# A nanobody against a DUF7718 domain

The target was a DUF7718 domain-containing protein from unclassified Ignavibacteria.

Target sequence: MIKKVIKIPLDKDSRIIVVFQRERNEIANFVVVLETKLMDLEVKLEEWRQVLRFDSAHGYPHMDKMDKHGNKTEVIKFDYLTNKEALTISIDLIKNNYKDFVKSFLRNNGD

Starting nanobody, numbered sequentially along the chain: QVQLQESGGGLVQPGGSLRLSCAASGTISIGGLPGWYRQAPGKERELVASILIRGLIKYAESVEGRFTISRDNVKNTLYLQMNSLKPEDTAMYYCRDVVTSSWGQGTQVTVSS

Predicted complex (target, then binder):
Amino acid sequence: MIKKVIKIPLDKDSRIIVVFQRERNEIANFVVVLETKLMDLEVKLEEWRQVLRFDSAHGYPHMDKMDKHGNKTEVIKFDYLTNKEALTISIDLIKNNYKDFVKSFLRNNGD
Amino acid sequence: QVQLQESGGGLVQPGGSLRLSCAASGTISIGGLPGWYRQAPGKERELVASILIRGLIKYAESVEGRFTISRDNVKNTLYLQMNSLKPEDTAMYYCRDVVTSSWGQGTQVTVSS
Repeated sequence: MIKKVIKIPLDKDSRIIVVFQRERNEIANFVVVLETKLMDLEVKLEEWRQVLRFDSAHGYPHMDKMDKHGNKTEVIKFDYLTNKEALTISIDLIKNNYKDFVKSFLRNNGD
Repeated sequence: QVQLQESGGGLVQPGGSLRLSCAASGTISIGGLPGWYRQAPGKERELVASILIRGLIKYAESVEGRFTISRDNVKNTLYLQMNSLKPEDTAMYYCRDVVTSSWGQGTQVTVSS
């Protein structure tokens, strides 16, 4: 079983982190994370914040959306996809929509 | 804020057809995996059909060959053509994409003789 880690830059402040393990011709597990870089003005430190995460934990693909406080705000199940499908789809979904995902992540309205 | 409005449901006999529409007040996201879901009484909401990326479409096994999902990007509308309807297709039908995450009110489909 071989672990792979891929970083895919989207722009100067956003990136995708992909981690997966292959076993034979299958995807045993995966994690795909959209990160955005934020400045904490009080400590003047930039940090990468997790905007959303696709993974295969709990035995099926799912997506967790986060808020800017690090709280999980929504879980979307993709239990009709295989890990291989979910890995490919999650990367393309994020590439096509990351600006909207980041905008929602930064919104301070509670919903 | 995007709101979704499902329409086109109704009462039909077995073997009949219906076409559902999902209109959005904003834009249904390109590549947002737009899809139709359904929920029968006492059951969990389940996938019916979704347009995935790169032209890939996923159908629930129970509807494959009978239902067709399509999208009109100019009208910002998602469709579900349902043919050869069966009593087990009776459910409330909803549309959604994963970027907006909102559910509409749904449209009822009842297949009964």

All structures were computed, and the effect of each sequence change was inferred from those predictions rather than measured.

## CDR1 and CDR2 at the target's helical face

Round 1 swapped in L33F, R54G and S101G, and the variant looked like a far worse binder than its parent, the starting design, in the prediction. In CDR1, F33 kept the leucine's contacts with target F78, I89 and L93. The glycines, however, gave up two polar links: the salt bridge from R54 in CDR2 to target D92, and the hydrogen bonds from S101 in CDR3 to target K65 and E74. Binder R96 also came close to the like charge of target K65. These polar changes were the likeliest cause.

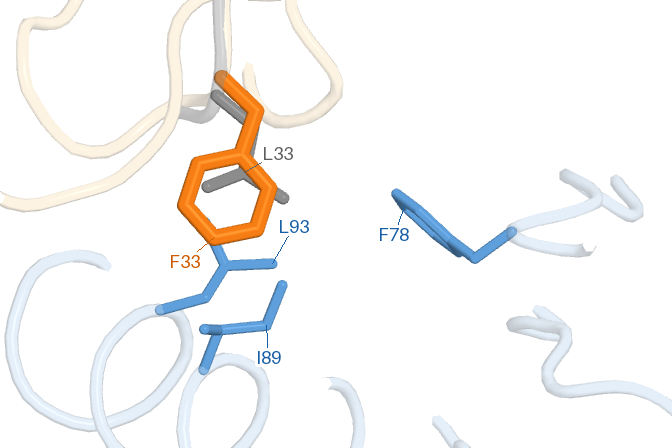
L33F beside target F78, I89 and L93, with the old side chain gray, the new one orange and the target's residues blue. Only one of the repeated predictions is pictured each time, with dashes for its possible hydrogen bonds; a bond that most other predictions lack is treated as absent in the text.

The G31R, R54I and S101K variant of round 2 showed much poorer predicted binding. It could not be placed reliably on the target, so its contacts were unknown. Isoleucine could not have replaced the salt bridge to target D92, and a lysine at 101 might have been repelled by target K65.

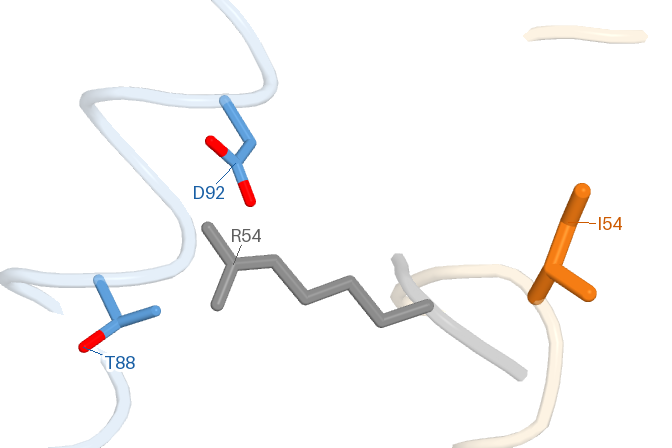
R54I near target T88 and D92, with the variant laid onto the parent's pose.

With S29G and L52N in round 3, predicted binding came out weaker than for the parent. S29 in CDR1 had only grazed target N97. In CDR2, N52 still lay against target I89, but as a polar amide on a hydrocarbon surface, probably a poorer match than leucine. Neighboring I53 also lost its contact with target D92.

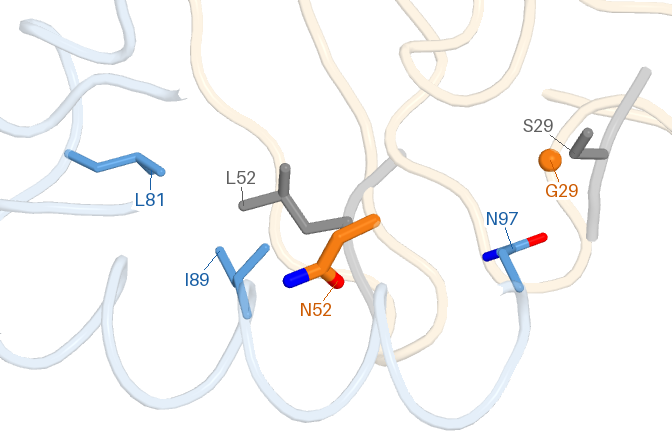
L52N and S29G with target L81, I89 and N97.

Round 4 compared L33P, I53L and S101H with the parent, and the computed outcome was strongly negative for binding. H101 preserved both of the serine's hydrogen bonds, and L53 traded target I89 for L93. Proline, which restricts the backbone, reached only target F78 of the leucine's three partners, and binder V99 lost its backbone hydrogen bond to target K65. Either loss could have mattered.

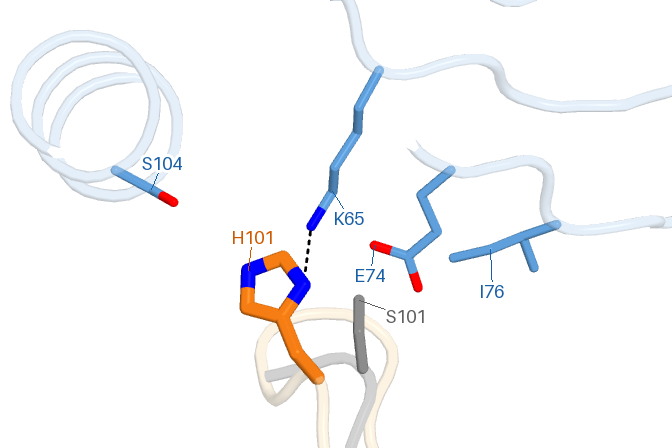
S101H with target K65, E74, I76 and S104.

In round 5, the G31D, L33F and L52V variant was predicted to be a worse binder than the parent. D31 in CDR1 touched target N96 and made a backbone hydrogen bond to target N97, while F33 and V52 kept their predecessors' partners. The contacts did not explain the decline.

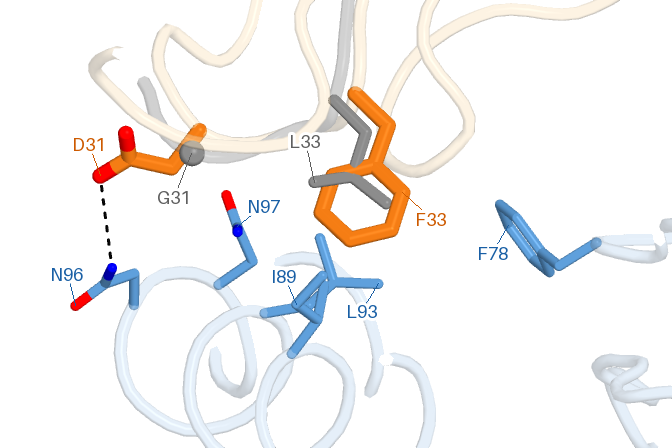
L33F and G31D with target F78, I89, L93, N96 and N97.

The round 6 variant, G32F, I53R and S101G, showed poorer binding in the model. F32 brought a ring from CDR1 onto target I89 and L93, and R53 exchanged the isoleucine's packing for a salt bridge to target D92. G101 again lacked the hydrogen bonds to target K65 and E74. That loss, or the strain of replacing a flexible glycine at 32, may have outweighed the additions.

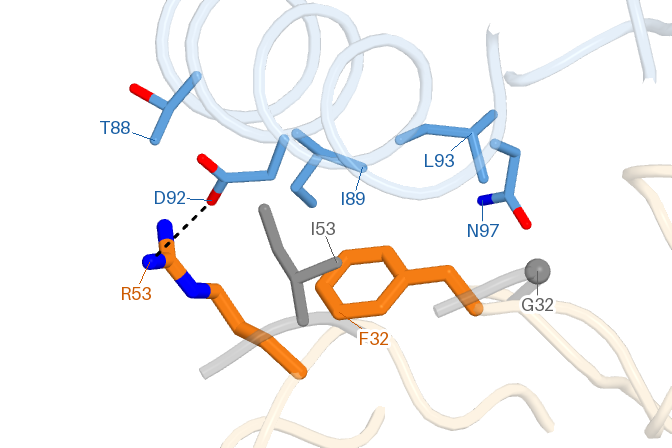
I53R and G32F with target T88, I89, D92, L93 and N97.

With S29Y, L33M and K58G in round 7, computed binding came out weaker. Y29 found no lasting partner, and M33 covered the same patch as leucine. K58 in CDR2 had rested on target Y80 and hydrogen-bonded to its backbone, which glycine could not reproduce. Binder S101 also lost both hydrogen bonds, so the grip probably loosened at two separate sites. The starting design remained the parent.

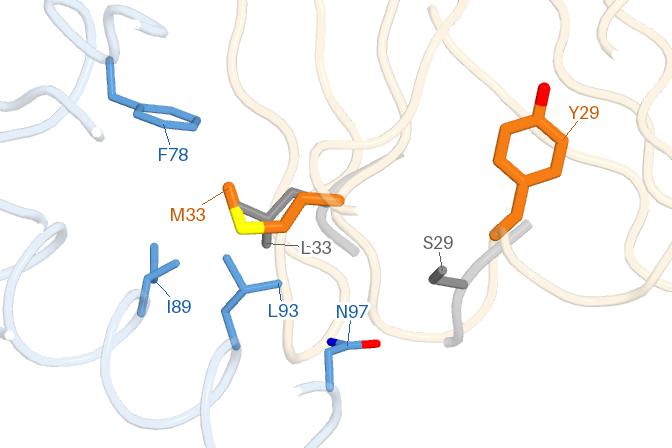
L33M and S29Y with target F78, I89, L93 and N97.

## CDR1 and CDR3 between helix and strands

Round 8 set G31S, L33I and R96F against the parent, and the computed outcome was positive for binding. S31 hydrogen-bonded to target N97, which glycine had scarcely reached. In CDR3, F96 lay on target I76 as arginine had, but without a positive charge in the neighborhood of target K65. I33 made no lasting contact, yet CDR2 gained some: S50 with target Y80, L52 with target L81, and I53 with target L93. No swap could be credited alone, and all three were carried forward.

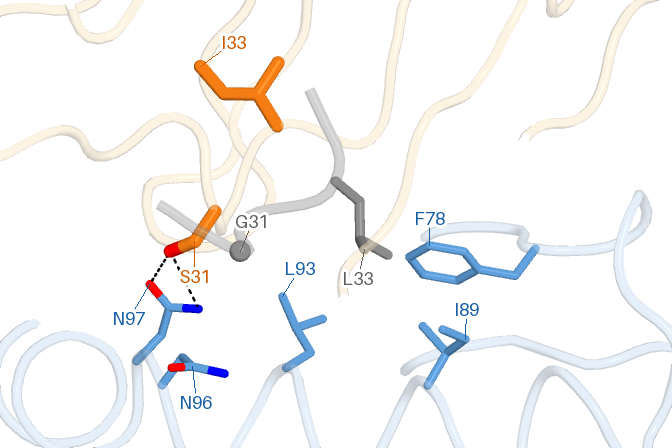
G31S and L33I with target F78, I89, L93, N96 and N97.

The S31L and T100S variant of round 9 looked like a worse binder than this new parent in the prediction. Leucine could not make the serine's hydrogen bond to target N97, and CDR2 lost contacts with target Y80, L81 and T88. Position 100 in CDR3 only brushed target K65 with either residue, which made the swap at 31 the likelier cause.

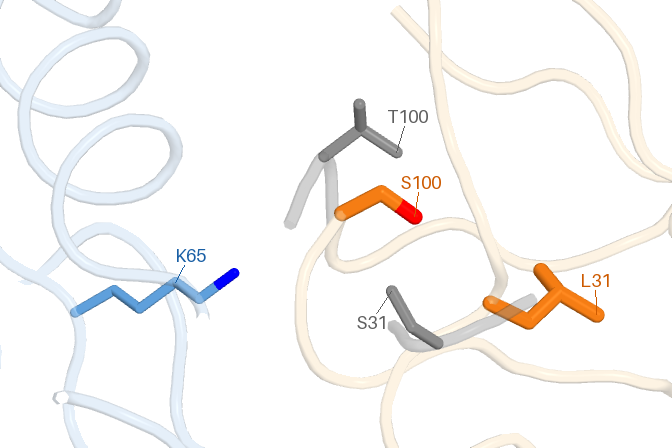
S31L and T100S with target K65, the parent laid onto the variant's pose.

Round 10's S50D, T100I and S101V variant showed far poorer predicted binding. D50 hydrogen-bonded to target Y80, but placed a charge beside an aromatic ring, where shedding water may have been costly. I100 had no stable partner, and V101 touched target K65 and E74 without the serine's hydrogen bond to the lysine. Binder R54 and L56 also lost packing against the target helix.

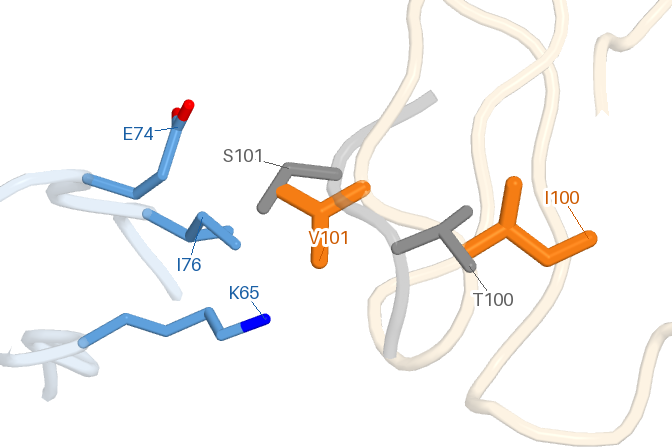
S101V and T100I with target K65, E74 and I76.

## The CDR2 tip and its neighbors

With I53Y and F96L in round 11, predicted binding came out stronger than for the parent. I53 had touched target D92, L93 and N96. Tyrosine kept all three, added target I89 and hydrogen-bonded to target N97, its ring and hydroxyl suiting a helix face that mixed nonpolar and polar groups. L96 stayed on target I76. The new contacts pointed to Y53, although it was not tried alone. Both swaps were kept.

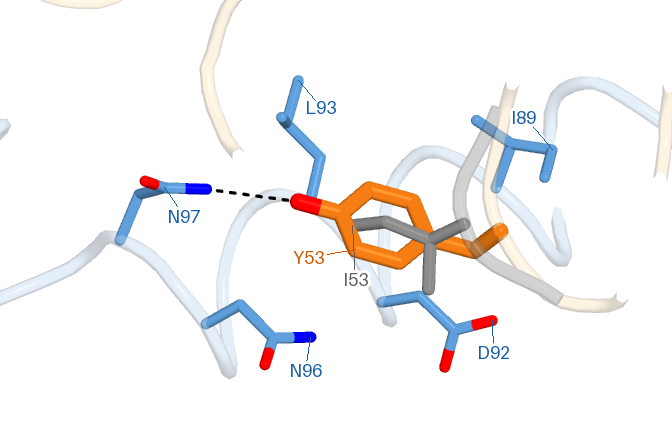
I53Y with target I89, D92, L93, N96 and N97.

Round 12 compared S29Y, P34S and T100S with that parent, and the computed outcome favored binding. Y29 and S34 in CDR1 had no lasting target contact, and S100 merely grazed target K65. Elsewhere, binder I33 gained target L93, S50 formed a hydrogen bond to target Y80, and L52 settled against the same ring. Hydrogen bonds from binder S31 to target N97 and from binder V98 to target K65 disappeared.

The effect was presumably indirect, perhaps because removing the proline let the loops reseat. S29Y and T100S had each appeared in a weaker variant, so neither guaranteed a gain. All three swaps passed into the next parent.

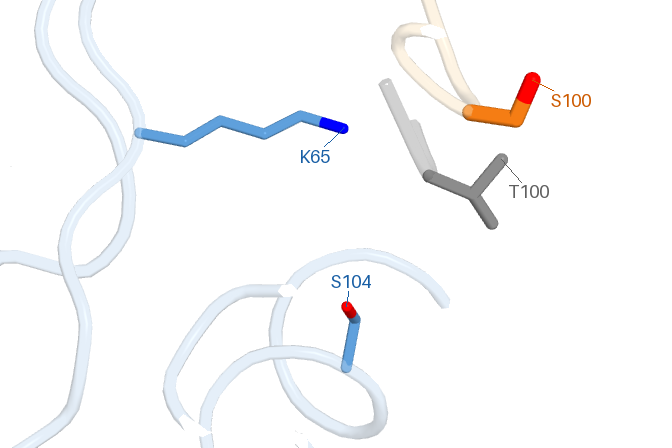
T100S with target K65 and S104.

In round 13, the Y53W, R54E and V99L variant was predicted to be a far worse binder than the parent. No dependable pose emerged. Glutamate would have faced target D92 with a like charge, and tryptophan lacked the hydroxyl suited to target N97. In CDR3, leucine would have changed the valine's fit against target N97 and F101. The charge reversal was a plausible culprit, but was not isolated.

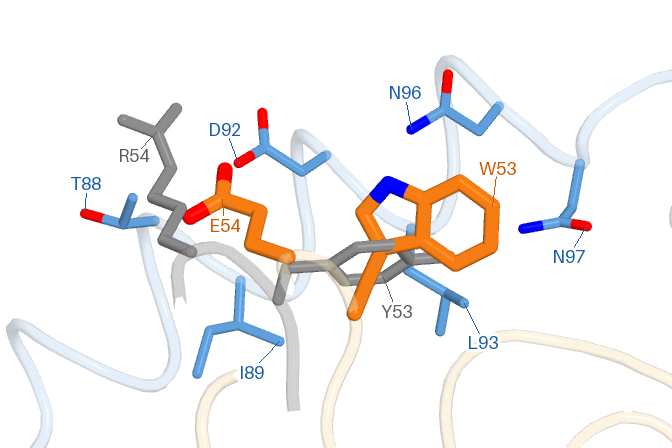
Y53W and R54E with target T88, I89, D92, L93, N96 and N97.

## The target's strands and the Y80 loop

The R54H, V99F and S101W variant of round 14 showed much poorer modelled binding. H54 reduced the salt bridge with target D92 to a hydrogen bond. F99 added contact with target D100 but lost the backbone hydrogen bond to target K65. W101 spread across the target's strands, from M63 to K65 and E74 to I76, and also gave up a hydrogen bond to K65. Broader coverage apparently did not make up for these specific polar pairings.

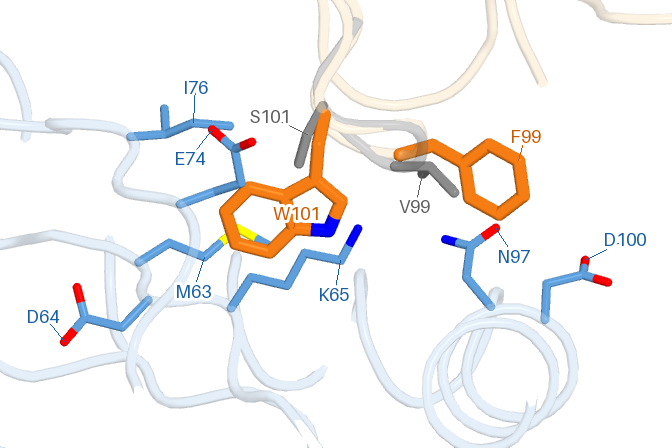
S101W and V99F with target M63, D64, K65, E74, I76, N97 and D100.

With I33V, Y53S and L96R in round 15, predicted binding came out weaker. V33 traded target I89 for F78. S53 hydrogen-bonded to target D92 but no longer reached target L93 or N97. R96 kept target I76 and gained a salt bridge to target E74, so any benefit from that pairing was too small, perhaps outweighed by losing the tyrosine.

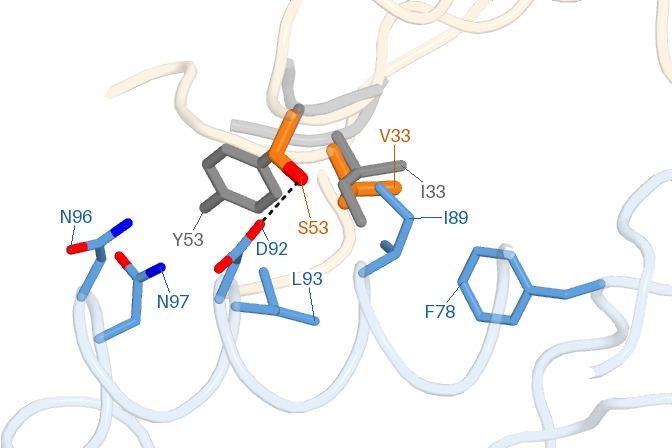
Y53S and I33V with target F78, I89, D92, L93, N96 and N97.

Round 16 tried Y53T, L56G and S101L, and the computed outcome was negative for binding. T53 retained target D92 and L93 but not the hydrogen bond to target N97, and G56 in CDR2 gave up the leucine's contact with target E85. L101 added target M63 and I76, while both it and binder V99 lost hydrogen bonds to target K65. Again, added nonpolar contact seemed a poor substitute.

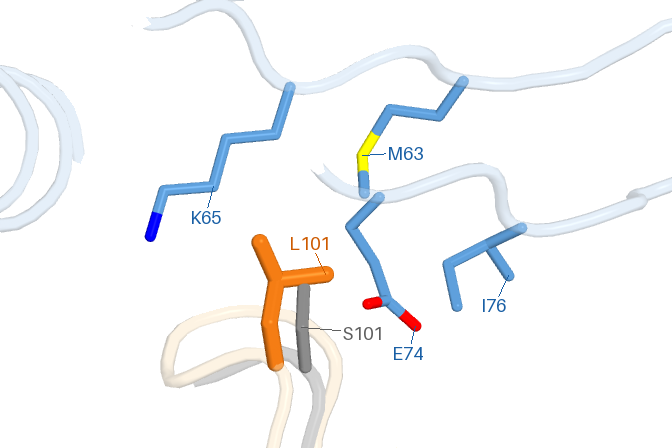
S101L with target M63, K65, E74 and I76.

The S50R and L96I variant of round 17 looked like a far worse binder than the parent, and the prediction could not settle on a pose. S50 had fitted against target Y80 and hydrogen-bonded to it, so a long, charged arginine may have crowded the site. Isoleucine's branching could also have disturbed the fit of position 96 on target I76.

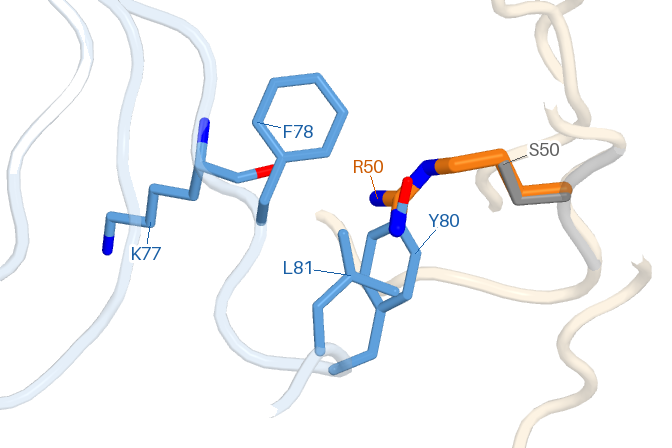
S50R near target K77, F78, Y80 and L81, with the variant laid onto the parent's pose.

## What the target wants from a binder

The best design was the round 12 variant, carrying S29Y, G31S, L33I, P34S, I53Y, R96L and T100S. It was predicted to bind far better than the starting design, with a confidently modelled interface.

Final sequence: QVQLQESGGGLVQPGGSLRLSCAASGTIYISGISGWYRQAPGKERELVASILYRGLIKYAESVEGRFTISRDNVKNTLYLQMNSLKPEDTAMYYCLDVVSSSWGQGTQVTVSS

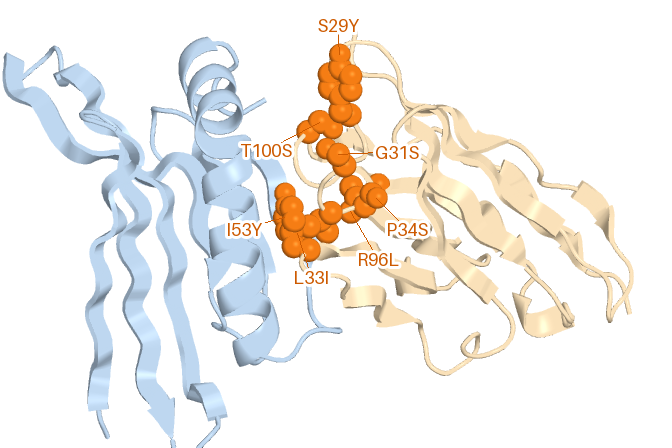
The final complex, with the target pale blue, the binder pale orange and the side chains that differ from the start as orange spheres.

Because swaps always came in groups, the preferences at single positions remained inferences. On the target helix, the predictions favored nonpolar binder residues, I33 and L52, over target I89 and L93, and a tyrosine at 53 able to both pack and hydrogen-bond. They also favored arginine at 54 opposite target D92: every variant that replaced it fared far worse.

Around target Y80, the predictions favored a small, uncharged hydrogen-bonding residue, S50, flanked by framework L47, L52 and K58. That lysine also formed a salt bridge to target E85, on which binder L56 rested.

Along the strands, they favored nonpolar L96 on target I76 and V98 on target M63 and F78. Binder V99 and S101 both hydrogen-bonded to target K65, the valine through its backbone, and no variant that changed either was an improvement.

The predictions argued against charge at binder position 50, glycine at 54, 56 or 58, and bulk at 99 or 101. Above all, they disfavored gaining contact area at the expense of the polar links to target D92 and K65.